User: The target is the Antitoxin Xre/MbcA/ParS-like toxin-binding domain-containing protein from Pseudomonadota.

Target sequence: MHRYDATYIAELATRVFADRKEAAAWLDRASVQLGGRCPREVLGTEDGARRIVELLTQIDDDDRLHGGGITGQR

Starting minibinder: SVNLTVKEAEEIYRIMFRAMLKNVNDEELAKILKKNLKILIKAFKNTKSPEVKQVIREIVKELEPIRKVMKKFGKKEALEVLNEADRLVKEDQ

A model of the two together, with the target as the first chain:
Amino acid sequence: MHRYDATYIAELATRVFADRKEAAAWLDRASVQLGGRCPREVLGTEDGARRIVELLTQIDDDDRLHGGGITGQR
Amino acid sequence: SVNLTVKEAEEIYRIMFRAMLKNVNDEELAKILKKNLKILIKAFKNTKSPEVKQVIREIVKELEPIRKVMKKFGKKEALEVLNEADRLVKEDQ
Repeated sequence: MHRYDATYIAELATRVFADRKEAAAWLDRASVQLGGRCPREVLGTEDGARRIVELLTQIDDDDRLHGGGITGQR
Repeated sequence: SVNLTVKEAEEIYRIMFRAMLKNVNDEELAKILKKNLKILIKAFKNTKSPEVKQVIREIVKELEPIRKVMKKFGKKEALEVLNEADRLVKEDQ
């Protein structure tokens, strides 16, 4: 089992988006950042999973720094 | 309007970059790119600031790798806006 298994990634995405449905959609939609592959496609390797954690972290950091979402207004 | 600052141009880029990070759906991405690139194109045409012009050129250049992905995904509306922005920036020198 990878260090970043699918359950961990789904929980992280849910926390970042604060919406389980939006997190699932993000995992399944083709990503510009992944060259057209969806995030779920790349979770089968440790390198792919690490990349997904990095992307989710970037989203979370951006929300906190720029108030990009409703919760980021603070 | 025509008095866009460097900081405002960078914020407009951040909005587009964030939409790509959040992997928004195709229709929403096209709306965000269309709106924001039109602002940058208008500012590029109207600014007297060489610094603002240069920042906008760099932003359009930063979006170049995304063009391939958008073509692969059939994101035609977003691609057309990117192509228009690129053409205008290159034609201005």

Reply: Every structure and outcome here is a computed prediction, not a measurement.

User: Does N to P at binder position 25 leave binding unchanged?

Reply: No, predicted binding drops sharply. In the starting design, our first baseline, N25 sits in a loop and rests against target R29. The mutant has no reliable bound arrangement. Proline restricts the backbone, which may matter in this sequence, but the contacts do not establish a cause.

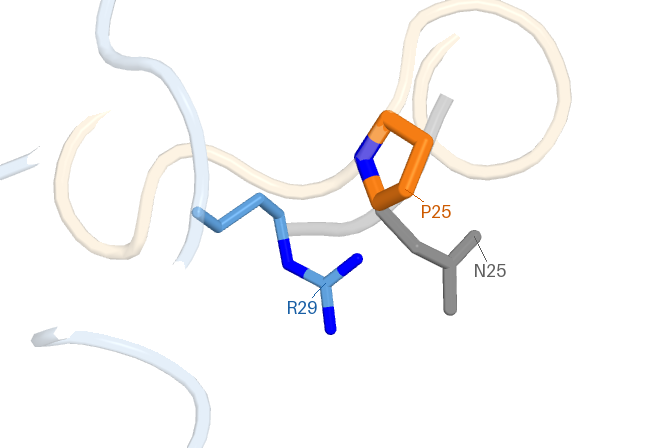
N to P at position 25, with the old side chain in gray, the new one in orange and target R29 in blue. Each close-up shows one of several predicted models, with close polar atoms joined by dashes; only those that persist from model to model count as bonds in the text.

User: True or false: R to L at position 14 changes binding very little.

Reply: False; predicted binding deteriorates greatly. R14, on the binder's first helix, forms a salt bridge with target D62 and lies against target H66. Leucine cannot supply that charge pairing, which may be why the mutant's placement becomes uncertain.

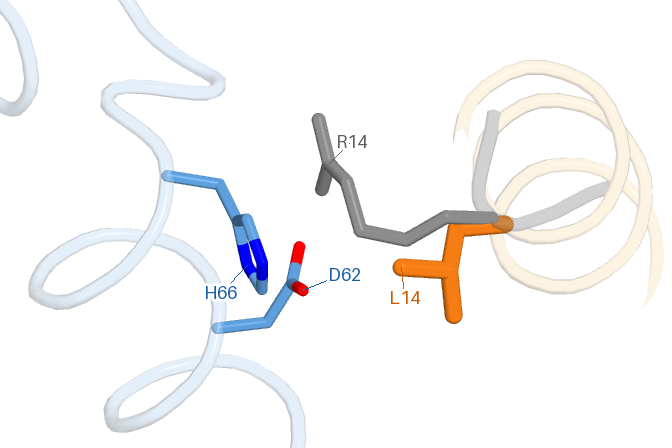
R to L at position 14, overlaid on the baseline pose beside target D62 and H66.

User: Is the mutant with R to M at position 18 and L to T at position 21 worse at binding than the baseline?

Reply: Yes, it is predicted to be far worse. On helix 1, R18 pairs with target D62 and D63, while L21 nestles against target Q33, Q58 and I59 and makes a backbone hydrogen bond to target W26. No convincing complex emerges for the mutant. The lost charge, the smaller hydrophobic surface or both could be responsible.

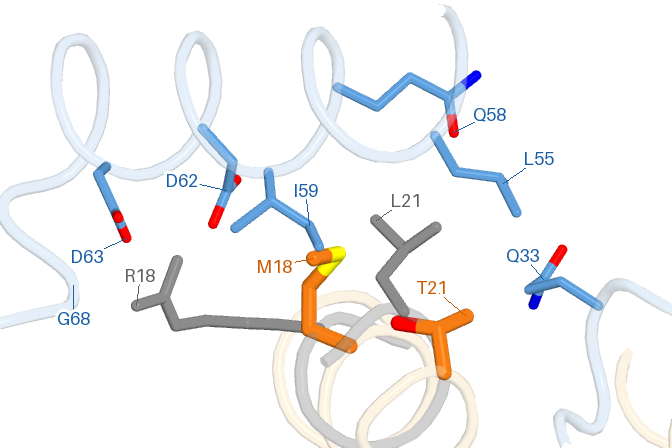
R to M at position 18 and L to T at position 21, overlaid on the baseline pose near target Q33, Q58, I59, D62 and D63.

User: Do V to L at position 69 and F to D at position 73 disrupt association with the target?

Reply: Yes, modelled association is severely disrupted. On helix 3, V69 meets target V32 and G35, and F73 covers target A30 and G36. The mutant cannot be placed with confidence. Aspartate plausibly suits this uncharged patch poorly, though the bulkier leucine could also contribute.

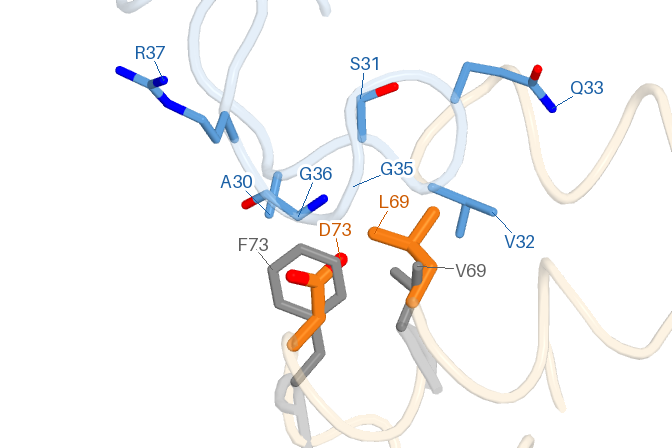
V to L at position 69 and F to D at position 73, overlaid on the baseline pose near target A30, V32, G35 and G36.

User: Would D to M at position 26 disrupt binding?

Reply: No, it greatly enhances predicted binding. D26, on helix 2, has no consistent contact with the target, whereas methionine settles against target A30. Binder K22 also gains a backbone hydrogen bond to target R29, although binder L21 leaves target Q33. A flexible hydrophobic chain probably suits the alanine's methyl group better than a carboxylate does. This mutant becomes the baseline.

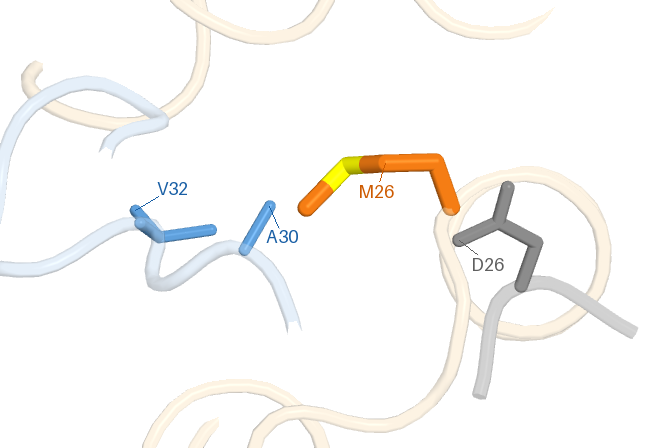
D to M at position 26, with target A30 and V32.

User: How does I to Y at position 66 affect recognition of the target?

Reply: Predicted recognition looks essentially the same. I66, on helix 3, touches target V32; tyrosine keeps that contact and adds packing and a hydrogen bond with target Q33. Binder N23 bonds to target S31 and binder M26 and L29 reach target V32, while binder V69 leaves target G36. The added contacts bring no clear benefit, so the baseline keeps isoleucine.

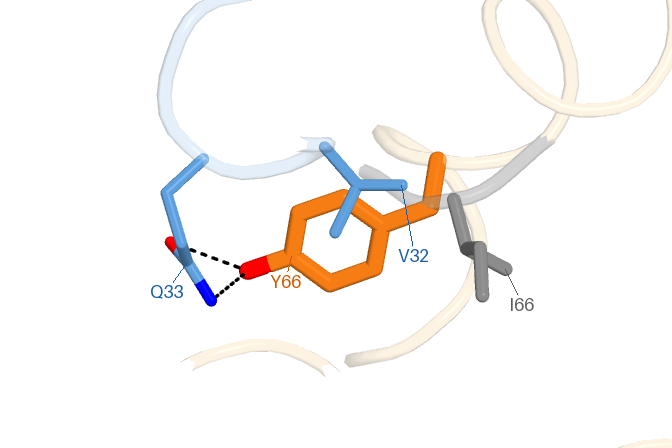
I to Y at position 66, with target V32 and Q33.

User: Does N to D at position 23 leave binding unchanged?

Reply: No, computed binding falls steeply. The binder's loop residue N23 fits among target W26, R29 and S31, hydrogen-bonding to the backbone of W26. The mutant has no dependable pose. Aspartate is similar in shape, but its charged side chain cannot donate a hydrogen bond to a backbone carbonyl, which likely explains the loss.

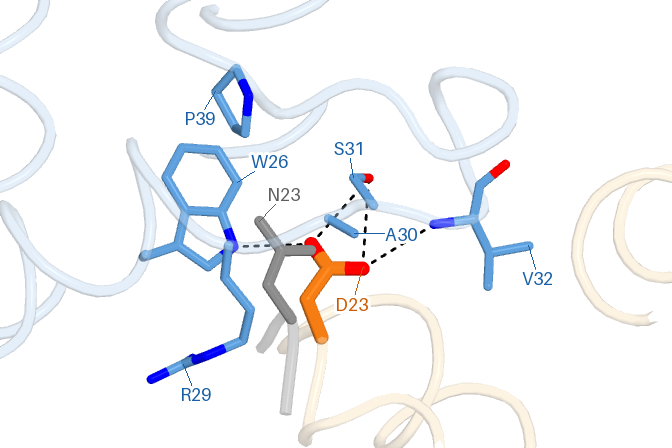
N to D at position 23, near target W26, R29 and S31.

User: True or false: R to I at position 14 with V to L at position 69 changes binding very little.

Reply: False; binding is expected to deteriorate badly. In the baseline, R14 engages target D62 and H66, and V69 lies along target V32, G35 and G36. How the mutant would dock is unclear. Losing arginine again is a plausible cause, but leucine at 69 is not assessed alone.

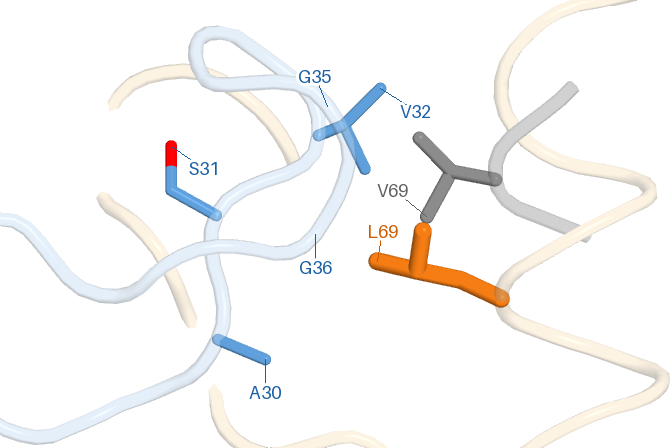
V to L at position 69, near target V32, G35 and G36.

User: Is the mutant with M to Y at position 20 worse at binding than the baseline?

Reply: Yes, far worse in the prediction. M20, on helix 1, leans on target V32, and with tyrosine there is no trustworthy bound structure. A broad, rigid ring may not fit where methionine can bend around the valine.

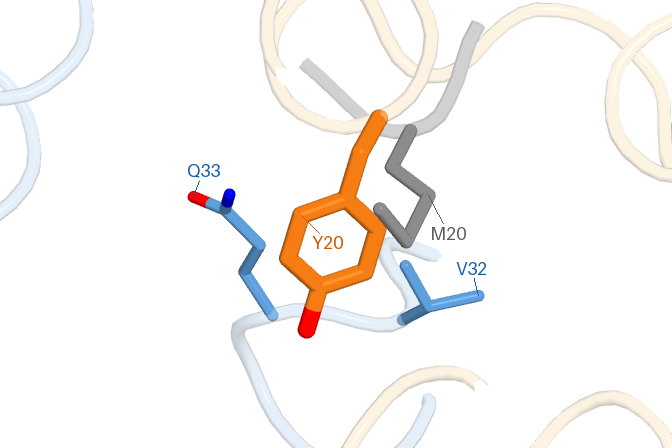
M to Y at position 20, with target V32 and Q33.

User: Does F to R at binder position 17 disrupt association?

Reply: No, it promotes association in the model. The phenylalanine, on helix 1, only grazes target Q33 and Q58, while arginine hydrogen-bonds to Q58. A long polar side chain seems better matched to these glutamines. Elsewhere, binder N23 bonds to target S31, binder M26 and L29 meet target V32, and binder V69 loses target G36. R17 joins M26 in the baseline.

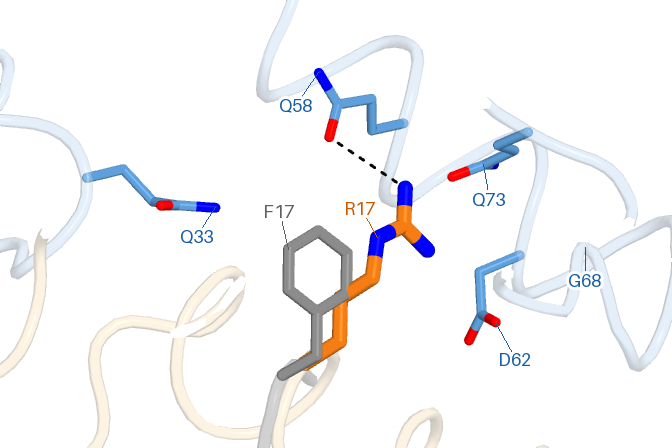
F to R at position 17, near target Q33, Q58 and D62.

User: Would N to V at position 23 with F to I at position 73 disrupt binding?

Reply: Yes, predicted binding is heavily disrupted. V23 retains the bond from its own backbone to target R29 but loses asparagine's side-chain bonds to target W26, R29 and S31. I73 gives up the contact with target G36. The binder shifts, its M26 leaving target A30 and V32 as its K22 finds target I59 and D63. Either substitution could drive the decline.

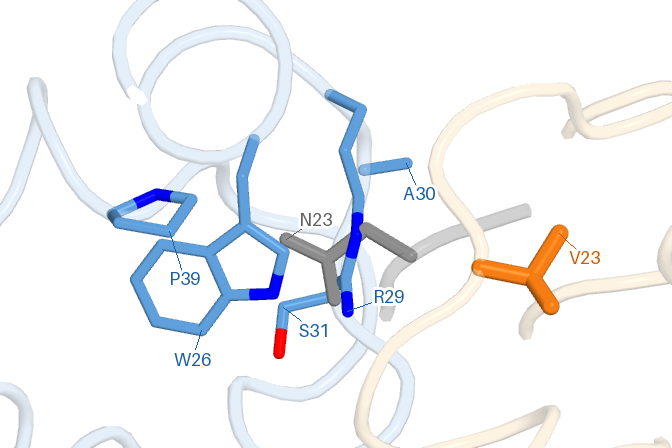
N to V at position 23, near target W26, R29 and S31.

User: What does M to R at position 26 do to recognition?

Reply: Predicted recognition suffers. Methionine lies against target A30 and V32, but arginine merely brushes A30, and binder L29 also loses target V32. Together with the aspartate result, this suggests that the patch prefers a nonpolar partner to either charge. M26 stays.

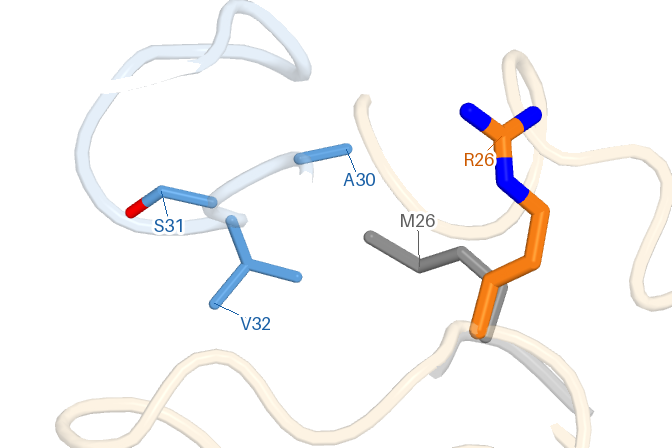
M to R at position 26, with target A30, S31 and V32.

User: Do L to F at position 21 and K to I at position 72 leave binding unchanged?

Reply: No, modelled binding goes far down. F21 keeps leucine's partners, while I72, on helix 3, loses lysine's hydrogen bond to the backbone of target G35. Binder R17 leaves target Q58 and replaces binder R14 in pairing with target D62. Binder K22 gains target D63, and binder M26 loses target V32. The larger ring may nudge its neighbours, but its effect cannot be separated from the loss of lysine.

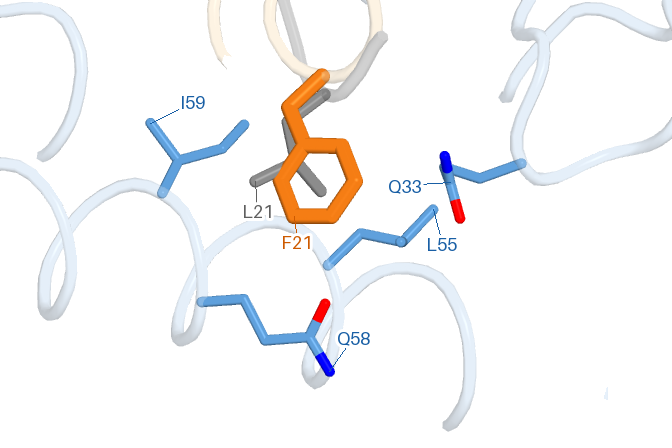
L to F at position 21, with target Q33, L55, Q58 and I59.

User: True or false: R to D at position 14 with M to L at position 26 changes binding very little.

Reply: False; computed binding deteriorates sharply. D14 loses the salt bridge to target D62 and scarcely reaches target H66, while L26 keeps target A30 but not V32. The binder moves, forming other salt bridges but losing the links from its R18 to target D63 and its L21 to target W26. Repulsion between the two aspartates is plausible, although leucine may share the blame.

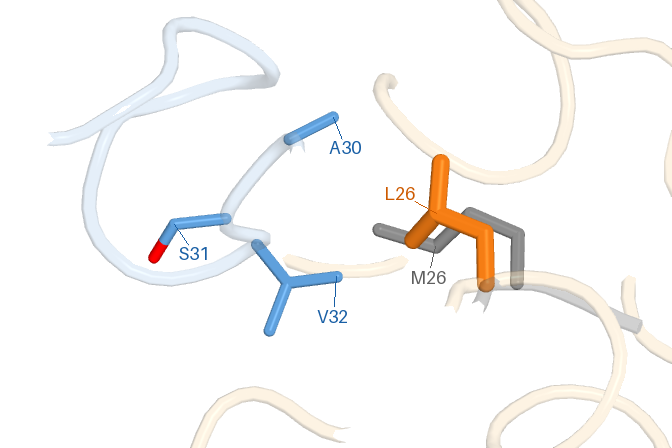
M to L at position 26, with target A30, S31 and V32.

User: Is the mutant with L to K at binder position 29 worse at binding than the baseline?

Reply: Yes, it is expected to be much worse. L29, on helix 2, sits against target V32, whereas lysine only skims target A30 and V32. The binder repositions, and despite some new contacts, its R14, R17 and R18 lose their bonds to target D62, Q58 and D63, respectively. A charge beside the nonpolar patch appears to unsettle the wider interface.

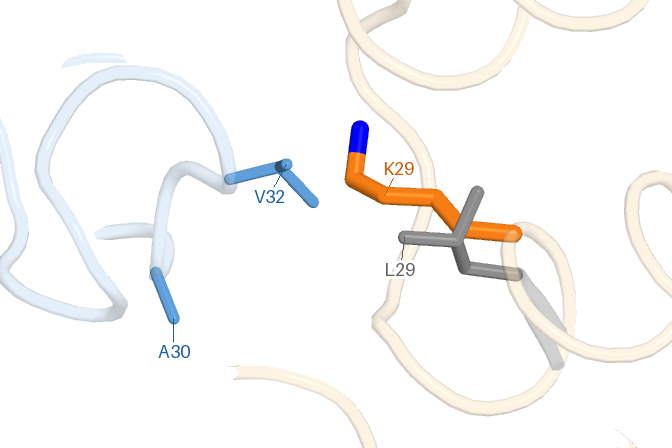
L to K at position 29, with target A30 and V32.

User: Do R to S at position 14 and N to M at position 23 disrupt association?

Reply: Yes, predicted association is strongly disrupted. Serine lacks the reach and charge that R14 offers target D62, and methionine lacks the amide that links N23 to target W26, R29 and S31. No well-defined complex results, and either loss might account for that.

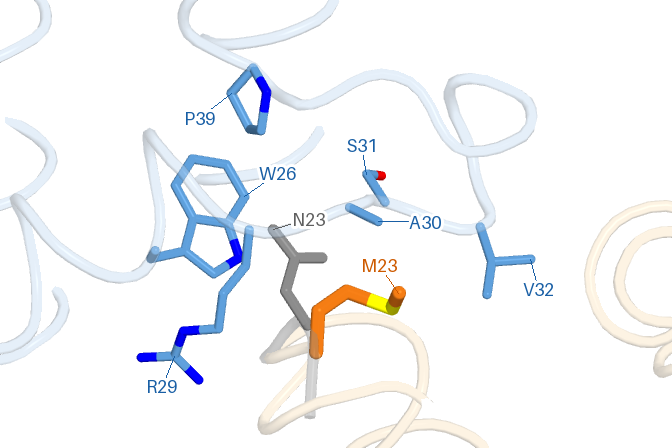
N to M at position 23, near target W26, R29 and S31.

User: Would N to P at position 25 with I to A at position 66 disrupt binding?

Reply: No, the pair enhances predicted binding. In this baseline N25 has no lasting target contact, and proline comes to rest on target R29. A66 hardly reaches target V32, binder M26 and L29 lose that valine too, and binder N23 loses its bond to target S31, so the contacts do not readily explain the gain. Proline alone fares very poorly in the starting design, so its effect may depend on A66 or on the substitutions already kept. Both changes are carried forward.

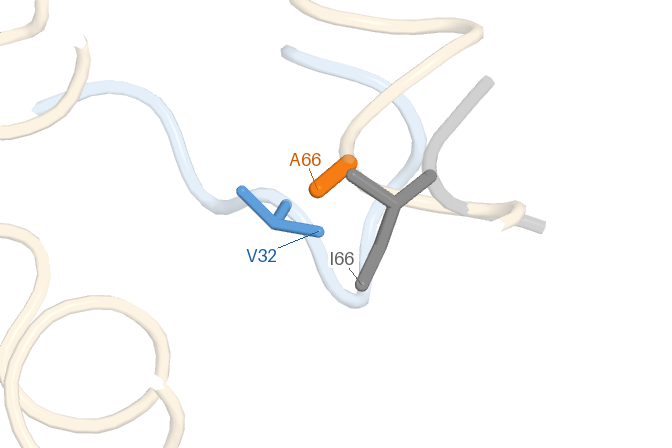
I to A at position 66, with target V32.

User: Which design ranks highest overall?

Reply: This last mutant does: SVNLTVKEAEEIYRIMRRAMLKNVPMEELAKILKKNLKILIKAFKNTKSPEVKQVIREIVKELEPARKVMKKFGKKEALEVLNEADRLVKEDQ

It carries F to R at position 17, N to P at position 25, D to M at position 26 and I to A at position 66. It is predicted to bind far better than the start, with a confidently modelled interface.

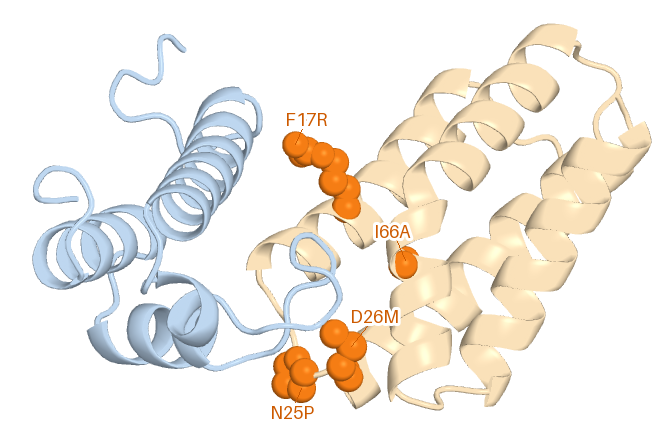
The final complex, with the target in pale blue, the binder in pale orange and side chains that differ from the start as orange spheres.

User: What does this target want from a binder?

Reply: The predictions favor arginines at binder positions 14, 17 and 18. In the final design all three pair with target D62, and R18 also pairs with target D63. They favor asparagine at 23, whose amide bonds to the target backbone at W26 and R29, supported by backbone bonds from binder L21 and K22.

Along the target loop from A30 to G36, they favor nonpolar partners, especially methionine at binder positions 20 and 26, with leucine kept at 29. Binder V69 and F73 also cover this loop, and binder K72 bonds to its backbone, though these three, like R18 and L21, are changed only in pairs. Position 66 tolerates different sizes, and proline at 25 depends on its context.

The predictions argue against removing the positive charge at 14, replacing the amide at 23, placing tyrosine at 20, or putting a charged side chain at 26 or 29.